Side-chain substitutions in a minibinder against ribosomal protein uL14m

The starting design is a helical minibinder of 69 residues that rests its first and third helices against large ribosomal subunit protein uL14m from Protostomia. All structures and outcomes here are computed predictions, untested by experiment.

Target sequence: MELVRLGLRGLHTSPPCSHIIKMSRLRVVDNSAIGKEAMAEGRPPKVIHVYTKTGVGTIGDKVLLAIKGEKKKGILVGVKKHQPPHVPKFDTNNVVLIDDAGTPLGTRIHAPVPHLLRTILKERTISKKSDYSKLIAIATRFV

Starting design: SARQVAELIRDTHRLGPEVRDPRVRREIFYYLRAARAERDLERKFQIVRRITRILTANYVRELERAAHQ

In silico complex, binder last:
Amino acid sequence: MELVRLGLRGLHTSPPCSHIIKMSRLRVVDNSAIGKEAMAEGRPPKVIHVYTKTGVGTIGDKVLLAIKGEKKKGILVGVKKHQPPHVPKFDTNNVVLIDDAGTPLGTRIHAPVPHLLRTILKERTISKKSDYSKLIAIATRFV
Amino acid sequence: SARQVAELIRDTHRLGPEVRDPRVRREIFYYLRAARAERDLERKFQIVRRITRILTANYVRELERAAHQ
Repeated sequence: MELVRLGLRGLHTSPPCSHIIKMSRLRVVDNSAIGKEAMAEGRPPKVIHVYTKTGVGTIGDKVLLAIKGEKKKGILVGVKKHQPPHVPKFDTNNVVLIDDAGTPLGTRIHAPVPHLLRTILKERTISKKSDYSKLIAIATRFV
Repeated sequence: SARQVAELIRDTHRLGPEVRDPRVRREIFYYLRAARAERDLERKFQIVRRITRILTANYVRELERAAHQ
């Protein structure tokens, strides 16, 4: 982490990509009981595993989370990025908690989500990886 | 299903103009035309999956670009 902070303006051969890896802390943006409790206690979920070949997650990817002493799955719905002072899009990485079938644990997502997320989740529902239709339905604002 | 794939094509067509990089926009347009012309539903879906991957990669690049402004 300190190397990244030291090289902030001096970008190496390619700019670092905002991404989620093991040990990352995520903000729960749904109204699930366990998510609300974890955030209220100041103990956001921690990524145990990223379900990608590289172990690096981005928008729409599934992760395994440690939250309040339990293991829960989540979908990345917003990714932390480098923030110029005048462009505050996402200041933390946002997650929505799901069960094994892809069904959200909560009933509402209270943060805006990118339109691209809807496209990604619709594609994955068609390919039968999981059924994300209920997750899409509880997302009330797309940006 | 054919309806779900058509909705995906519509969604990707809506997202294409928001892409800043003109090379990426041209690539998306090319694949949208190919997807509409493809008669086999499975192949059509695979083309739309390709478009979705291009959009995702571009989304990440645009976030990185914004961080350097």

Target residues are labelled as such throughout; all others belong to the binder. From helix 1, Gln4, Leu8 and Leu15 lie along the target's helical stretch from Leu116 to Ile126, and Asp11 forms a salt bridge with target Lys122. From helix 3, Phe45, Thr52 and Leu55 meet the same stretch, and Arg49 pairs with target Glu123. Farther along, Tyr59 sits against target Ile59, Pro114 and Leu116, and the end of the helix reaches neighbouring target loops. Each trial alters the best design so far, called the parent.

Trial 1 puts methionine in place of Arg14, near the like charge of target Arg118, and proline in place of Val60, which grazes target Thr58. Predicted affinity is far lower. No reliable pose emerges, plausibly because proline, lacking a backbone amide hydrogen, disrupts helix 3.

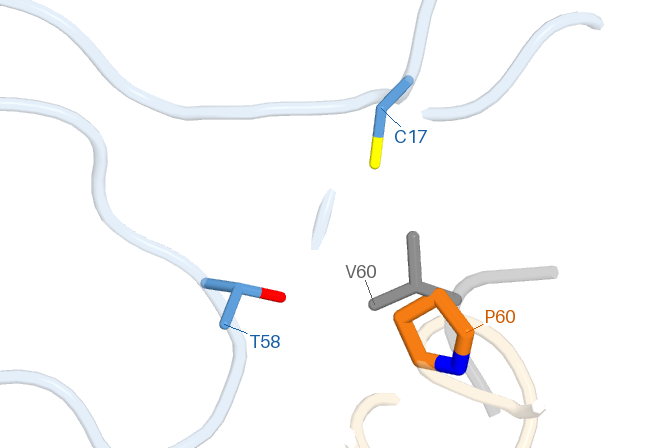
Proline (orange) in place of Val60 (gray), overlaid on the parent's pose, with target Cys17 and Thr58 (blue). Only one of the repeated predictions is pictured each time, with dashes for its possible hydrogen bonds; only those that persist from model to model count as bonds in the text.

Trial 2 tries lysine in place of Leu8, which lies against target Thr119, Lys122, Glu123 and Ile126, and leucine in place of Gln69, which has no lasting contact. The pair is predicted to impair binding severely. The binder's placement becomes uncertain; a positive charge beside target Lys122 may be responsible.

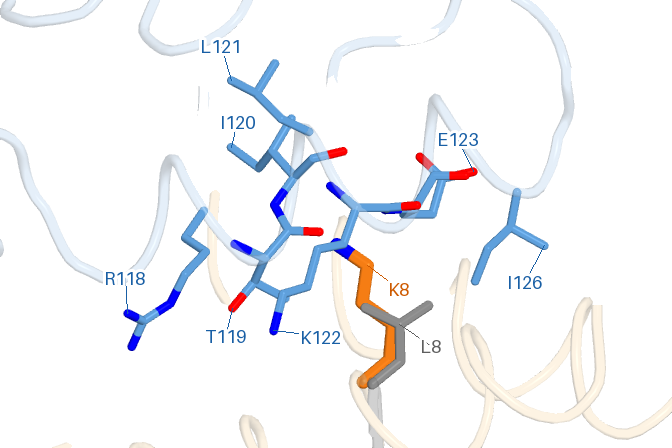
Lysine in place of Leu8, on the parent's pose, with target Thr119, Lys122, Glu123 and Ile126.

Trial 3 has glutamate in place of Thr12, which brushes target Thr119, and serine in place of Ala67, which meets target His82. Predicted affinity is essentially unchanged, and the parent stays. Glu12 settles against target Thr119, while Ser67 loses its contact and Phe45 leaves target Ser127, so small gains and losses may cancel.

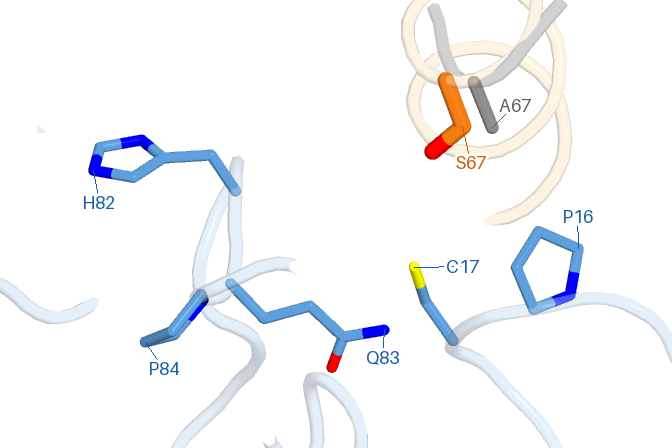
Serine in place of Ala67, with target Pro16 and His82.

Trial 4 places glutamate in place of Gln4, beside target Ile126, and alanine in place of Phe45, which covers target Glu123, Ile126 and Ser127. Predicted affinity is lower. Glu4 keeps its contact but Ala45 makes none, pointing to lost nonpolar packing as the likely cost.

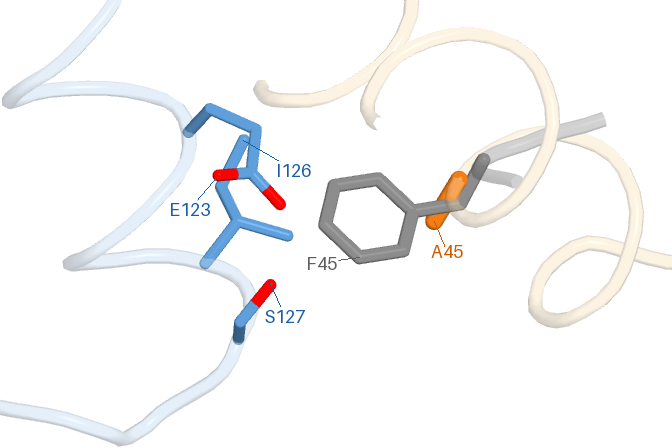
Alanine in place of Phe45, with target Glu123, Ile126 and Ser127.

Trial 5 combines methionine in place of Leu8 and alanine in place of Phe45, both neighbours of target Ile126, with asparagine in place of Glu64, which skims target Pro15 and Ser18. Predicted affinity falls steeply. The pose is unresolved, perhaps because two supports of one patch change together.

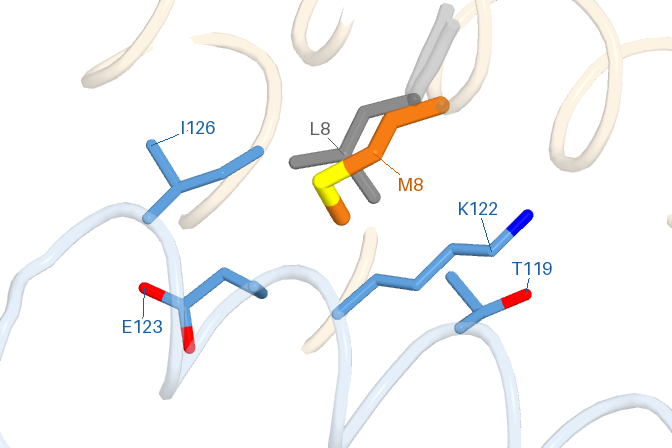
Methionine in place of Leu8, with target Thr119, Lys122, Glu123 and Ile126.

Trial 6 introduces asparagine in place of Gln4 and phenylalanine in place of Leu8, both against target Ile126, plus leucine in place of Ala67, against target His82. These are predicted to impair binding greatly. A ring may crowd position 8, though without a dependable pose the cause remains open.

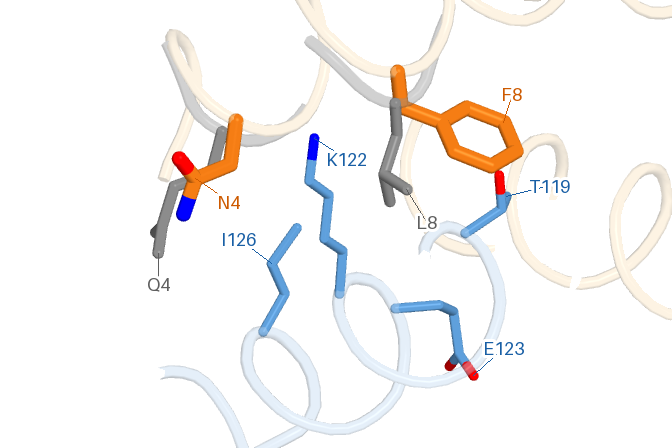
Phenylalanine in place of Leu8 and asparagine in place of Gln4, on the parent's pose, with target Lys122 and Ile126.

Trial 7 uses valine in place of Glu7, which grazes target Lys122, asparagine in place of Phe45, on the target helix, and serine in place of Ala67, by target His82. Predicted affinity is much lower. Val7 stays marginal, Ser67 meets target Pro16, and Asn45 only brushes the ring's former partners. A small polar group probably covers them poorly.

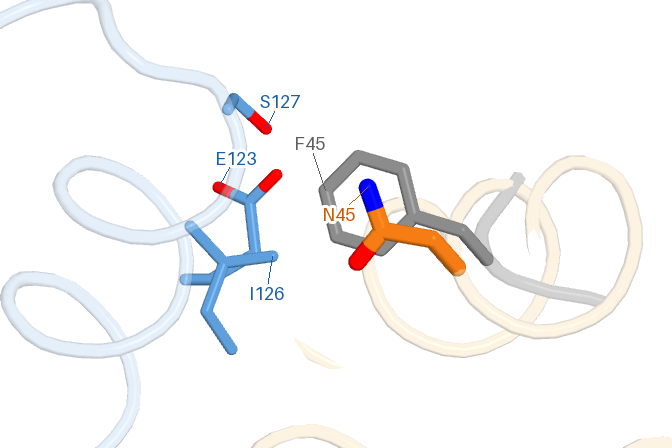
Asparagine in place of Phe45, with target Glu123, Ile126 and Ser127.

Trial 8 puts tyrosine in place of Phe45 on that patch, phenylalanine in place of Val60, near target Thr58, and lysine in place of Glu64, near target Ser18. The set is predicted to impair binding. Tyr45 hydrogen-bonds to target Glu123, and Phe60 reaches target Ser18, His19 and Val56, but the binder shifts. The new contacts may come at the expense of overall fit.

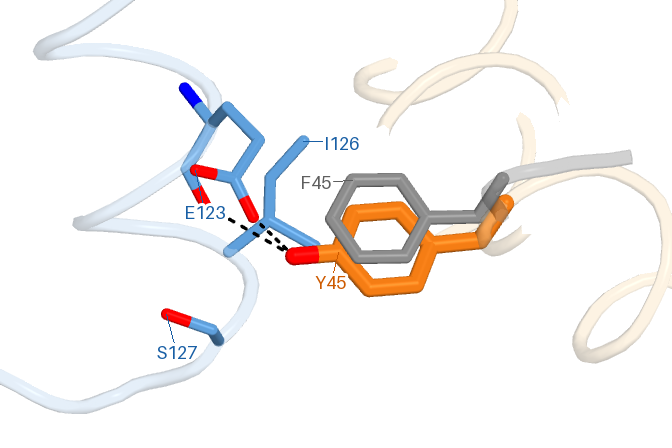
Tyrosine in place of Phe45, with target Glu123, Ile126 and Ser127.

Trial 9 tests leucine in place of Ala34, in helix 2, and glutamate in place of Ala66; neither alanine steadily touches the target. Predicted affinity is higher, and this variant becomes the parent. Leu34 stays off the interface and Glu66 only skims target Lys81 and Gln83, so their contacts do not readily explain the gain.

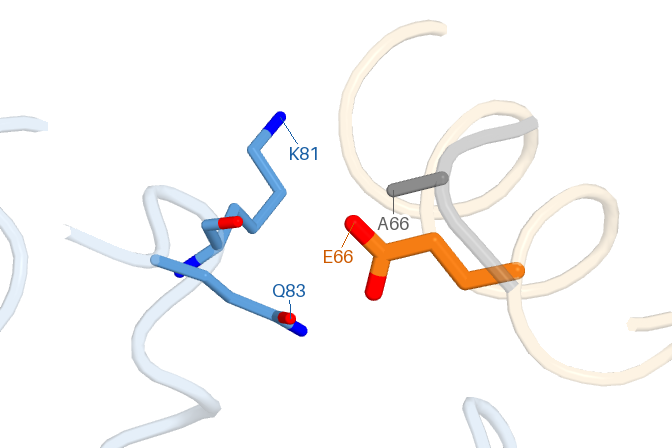
Glutamate in place of Ala66, with target Lys81 and Gln83.

Trial 10 has serine in place of Phe45 and tyrosine in place of Arg49, which respectively cover and form a salt bridge with target Glu123. Predicted affinity drops sharply. No trustworthy pose remains, probably because nonpolar packing and a charge pair disappear together.

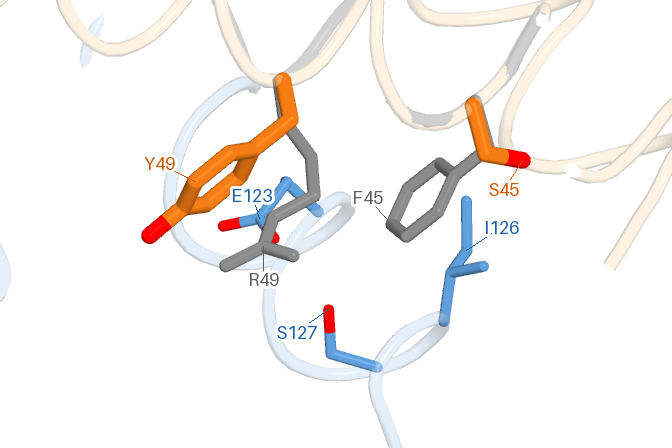
Tyrosine in place of Arg49 and serine in place of Phe45, on the parent's pose, with target Glu123 and Ile126.

Trial 11 brings glycine in place of Leu55, phenylalanine in place of Tyr59 and glutamine in place of Glu64. In the parent, Leu55 touches target Leu116, Tyr59 hydrogen-bonds to the backbone of target Val79, and Glu64 to target His19. The combination is predicted to impair binding badly. The pose is uncertain; glycine may loosen the helix, and phenylalanine lacks tyrosine's bonding hydroxyl.

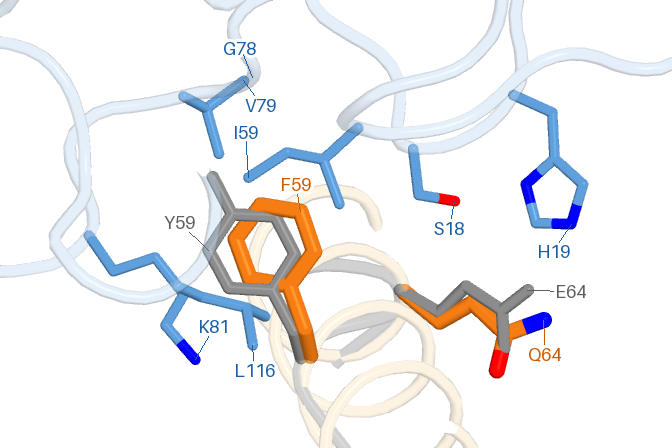
Phenylalanine in place of Tyr59 and glutamine in place of Glu64, on the parent's pose, with target His19 and Val79.

Trial 12 tries asparagine in place of Leu8, now against target Thr119 and Glu123, isoleucine in place of Leu63, against target Ser18 and Lys81, and phenylalanine in place of Glu66, near target Lys81. Predicted affinity is far lower. Asn8 hydrogen-bonds to the backbone of target Thr119, Ile63 adds target Val79, and Phe66 meets target His82. These gains may not repay the loss of leucine's packing at position 8.

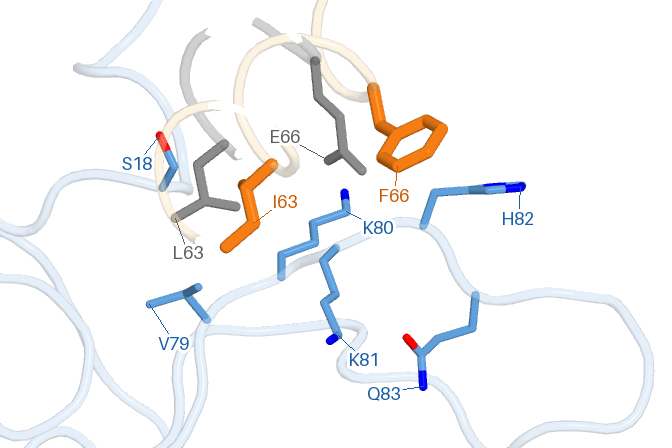
Isoleucine in place of Leu63 and phenylalanine in place of Glu66, with target Ser18, Val79, Lys81 and His82.

Trial 13 puts glutamate in place of Asp11, the partner of target Lys122, lysine in place of Pro17, off the interface, and alanine in place of Glu66, near target Lys81. Together they are predicted to improve binding, and all are carried forward. Glu11 keeps the salt bridge, lies along target Lys122 and hydrogen-bonds to target Thr119. Its extra methylene probably helps, although Lys17 and Ala66, with little or no contact, could act through the fold.

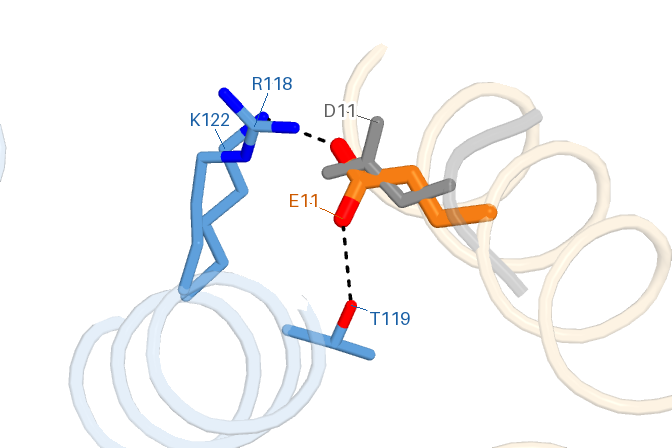
Glutamate in place of Asp11, with target Arg118, Thr119 and Lys122.

Trial 14 pairs methionine in place of Arg14, close to target Arg118, with isoleucine in place of Thr52, against target Ile120. Predicted affinity is higher, giving a new parent. Ile52 spans target Thr119, Ile120 and Glu123, Met14 makes no lasting contact, and Leu8 withdraws from target Thr119 and Lys122. Broader nonpolar packing, relief of charge repulsion, or both could account for the gain.

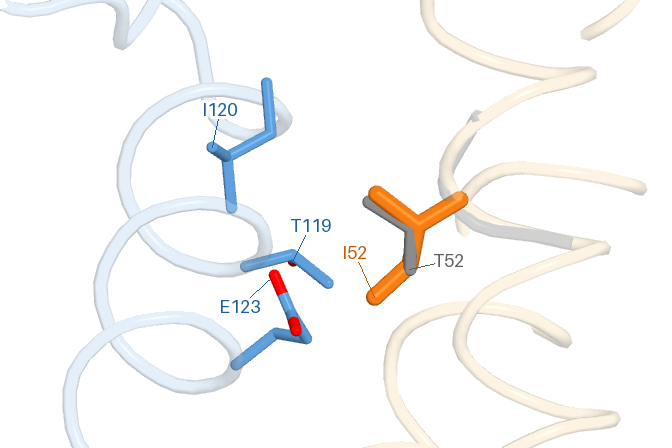
Isoleucine in place of Thr52, with target Thr119, Ile120 and Glu123.

Trial 15 combines valine in place of Leu8 and isoleucine in place of Phe45, both touching target Glu123, with arginine in place of Glu64, now hydrogen-bonded to target Ser18. Predicted affinity hardly moves, and the parent is retained. Val8 and Arg64 make only glancing contacts, but Ile45 holds target Ile126 and Val5 joins it. Branched nonpolar residues apparently preserve enough of this patch.

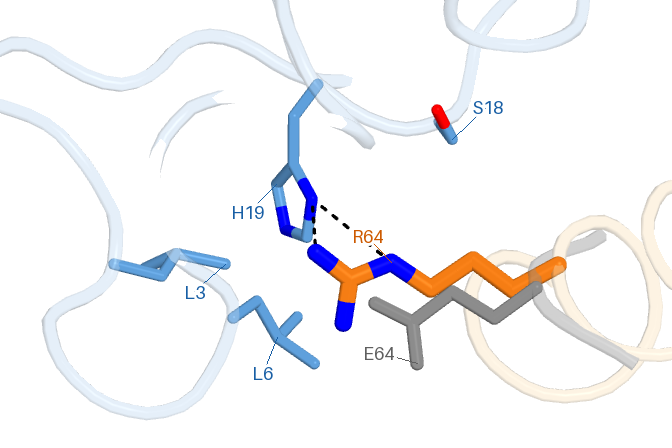
Arginine in place of Glu64, with the parent overlaid on the new pose beside target Ser18 and His19.

Trial 16 uses glutamate in place of Gln4, against target Ile126, and arginine in place of Ala37, off the interface. Predicted binding is about the same, so neither is kept. Glu4 retains its contact and Arg37 makes none. Additions elsewhere, including a salt bridge from Glu18 to target Lys80, bring no evident benefit.

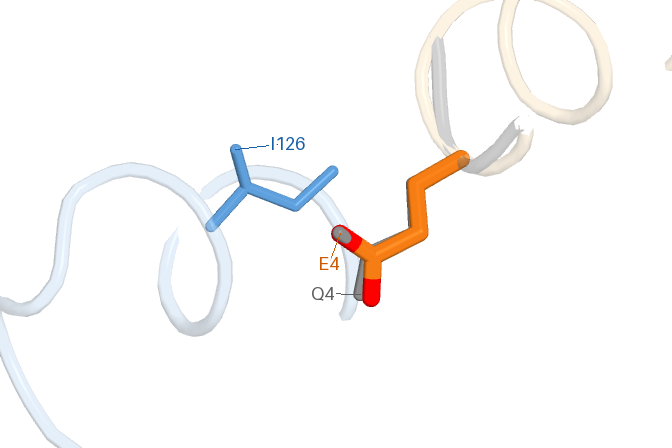
Glutamate in place of Gln4, with the parent overlaid on the new pose beside target Ile126.

Trial 17 introduces leucine in place of Arg49, the partner of target Glu123, and phenylalanine in place of Thr56, which lightly touches target Thr58, Ile59, Leu116 and Ile120. The pair is predicted to impair binding markedly. Leu49 keeps contact but loses the salt bridge. Phe56 presses on target Thr58 and Ile120 and may wedge the surfaces apart, since Ile52 leaves target Ile120 and Tyr59 loses its hydrogen bond.

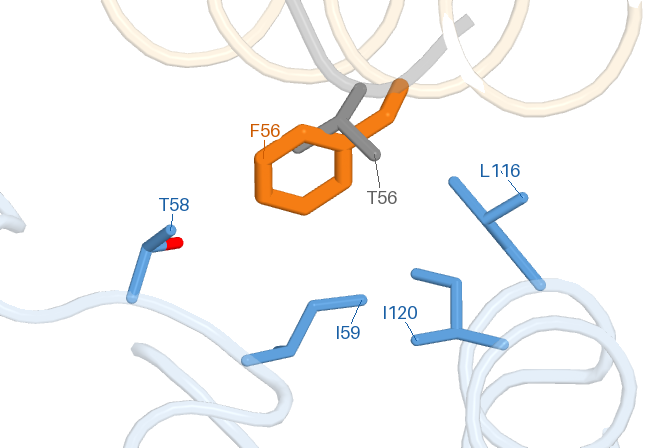
Phenylalanine in place of Thr56, with target Thr58, Ile59, Leu116 and Ile120.

Trial 18 has tyrosine in place of Leu8, against target Glu123, and phenylalanine in place of Tyr59, hydrogen-bonded to target Val79. Predicted affinity is far lower. The binder cannot be placed reliably; crowding at position 8 and the missing hydroxyl at 59 are both plausible causes.

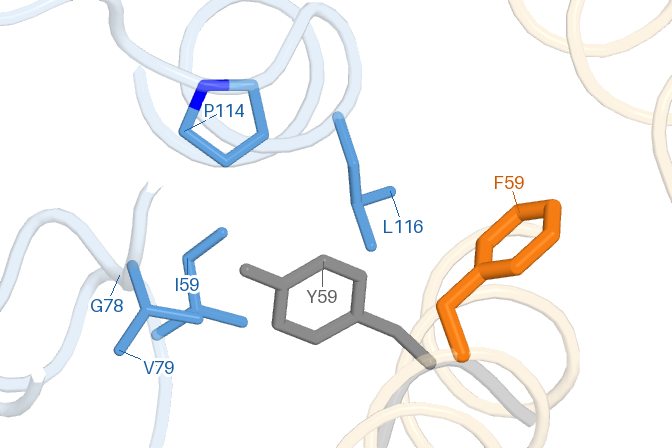
Phenylalanine in place of Tyr59, on the parent's pose, with target Ile59, Val79, Pro114 and Leu116.

Trial 19 tests tyrosine in place of Gln4, against target Ile126, and glutamate in place of Val60, against target Thr58. The substitutions are predicted to impair binding. Both contacts persist and Glu60 adds a hydrogen bond to target Thr58, so contacts alone do not explain the loss; partly burying a charge may be costly.

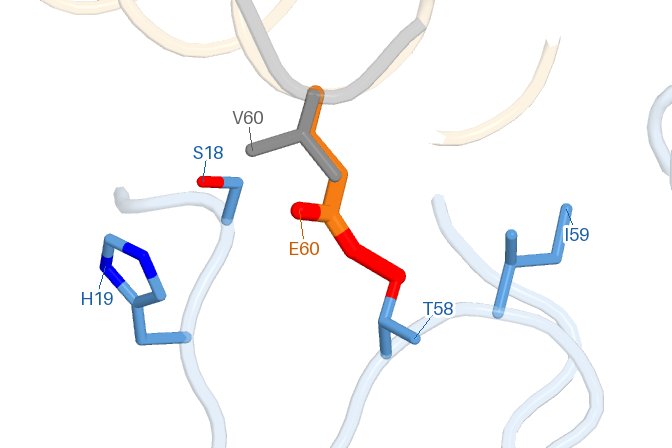
Glutamate in place of Val60, with target Ser18, His19, Thr58 and Ile59.

The best design comes from trial 14 and differs from the start by Glu11, Met14, Lys17, Leu34 and Ile52. Its predicted affinity is far higher than the starting design's, and its interface is modelled with confidence.

Final design: SARQVAELIRETHMLGKEVRDPRVRREIFYYLRLARAERDLERKFQIVRRIIRILTANYVRELERAAHQ

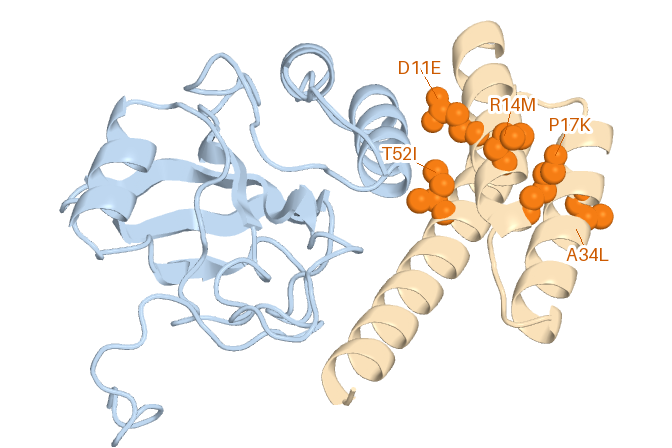
The final complex, with the target pale blue, the binder pale orange and the substituted side chains as orange spheres.

The predictions favor nonpolar coverage of the target's helical stretch, flanked by complementary charges. Leu15 covers target Leu116, Ile52 covers target Ile120, and Phe45 covers target Ile126. Position 8 suits leucine, with valine tolerated alongside isoleucine at 45. Glu7 and Glu11 pair with target Lys122, Arg49 pairs with target Glu123, and a neutral residue at 14 avoids repelling target Arg118. Toward the loops, Tyr59 offers both a ring and a hydroxyl, while Val60 meets target Thr58, and Leu63 and Glu64 meet target Ser18.

The predictions disfavor small or polar residues at 45, polar or aromatic residues at 8, loss of Arg49 or the Tyr59 hydroxyl, a bulky ring at 56, and proline or glycine within helix 3. Because every trial changes several residues, each of these preferences is an inference from combinations.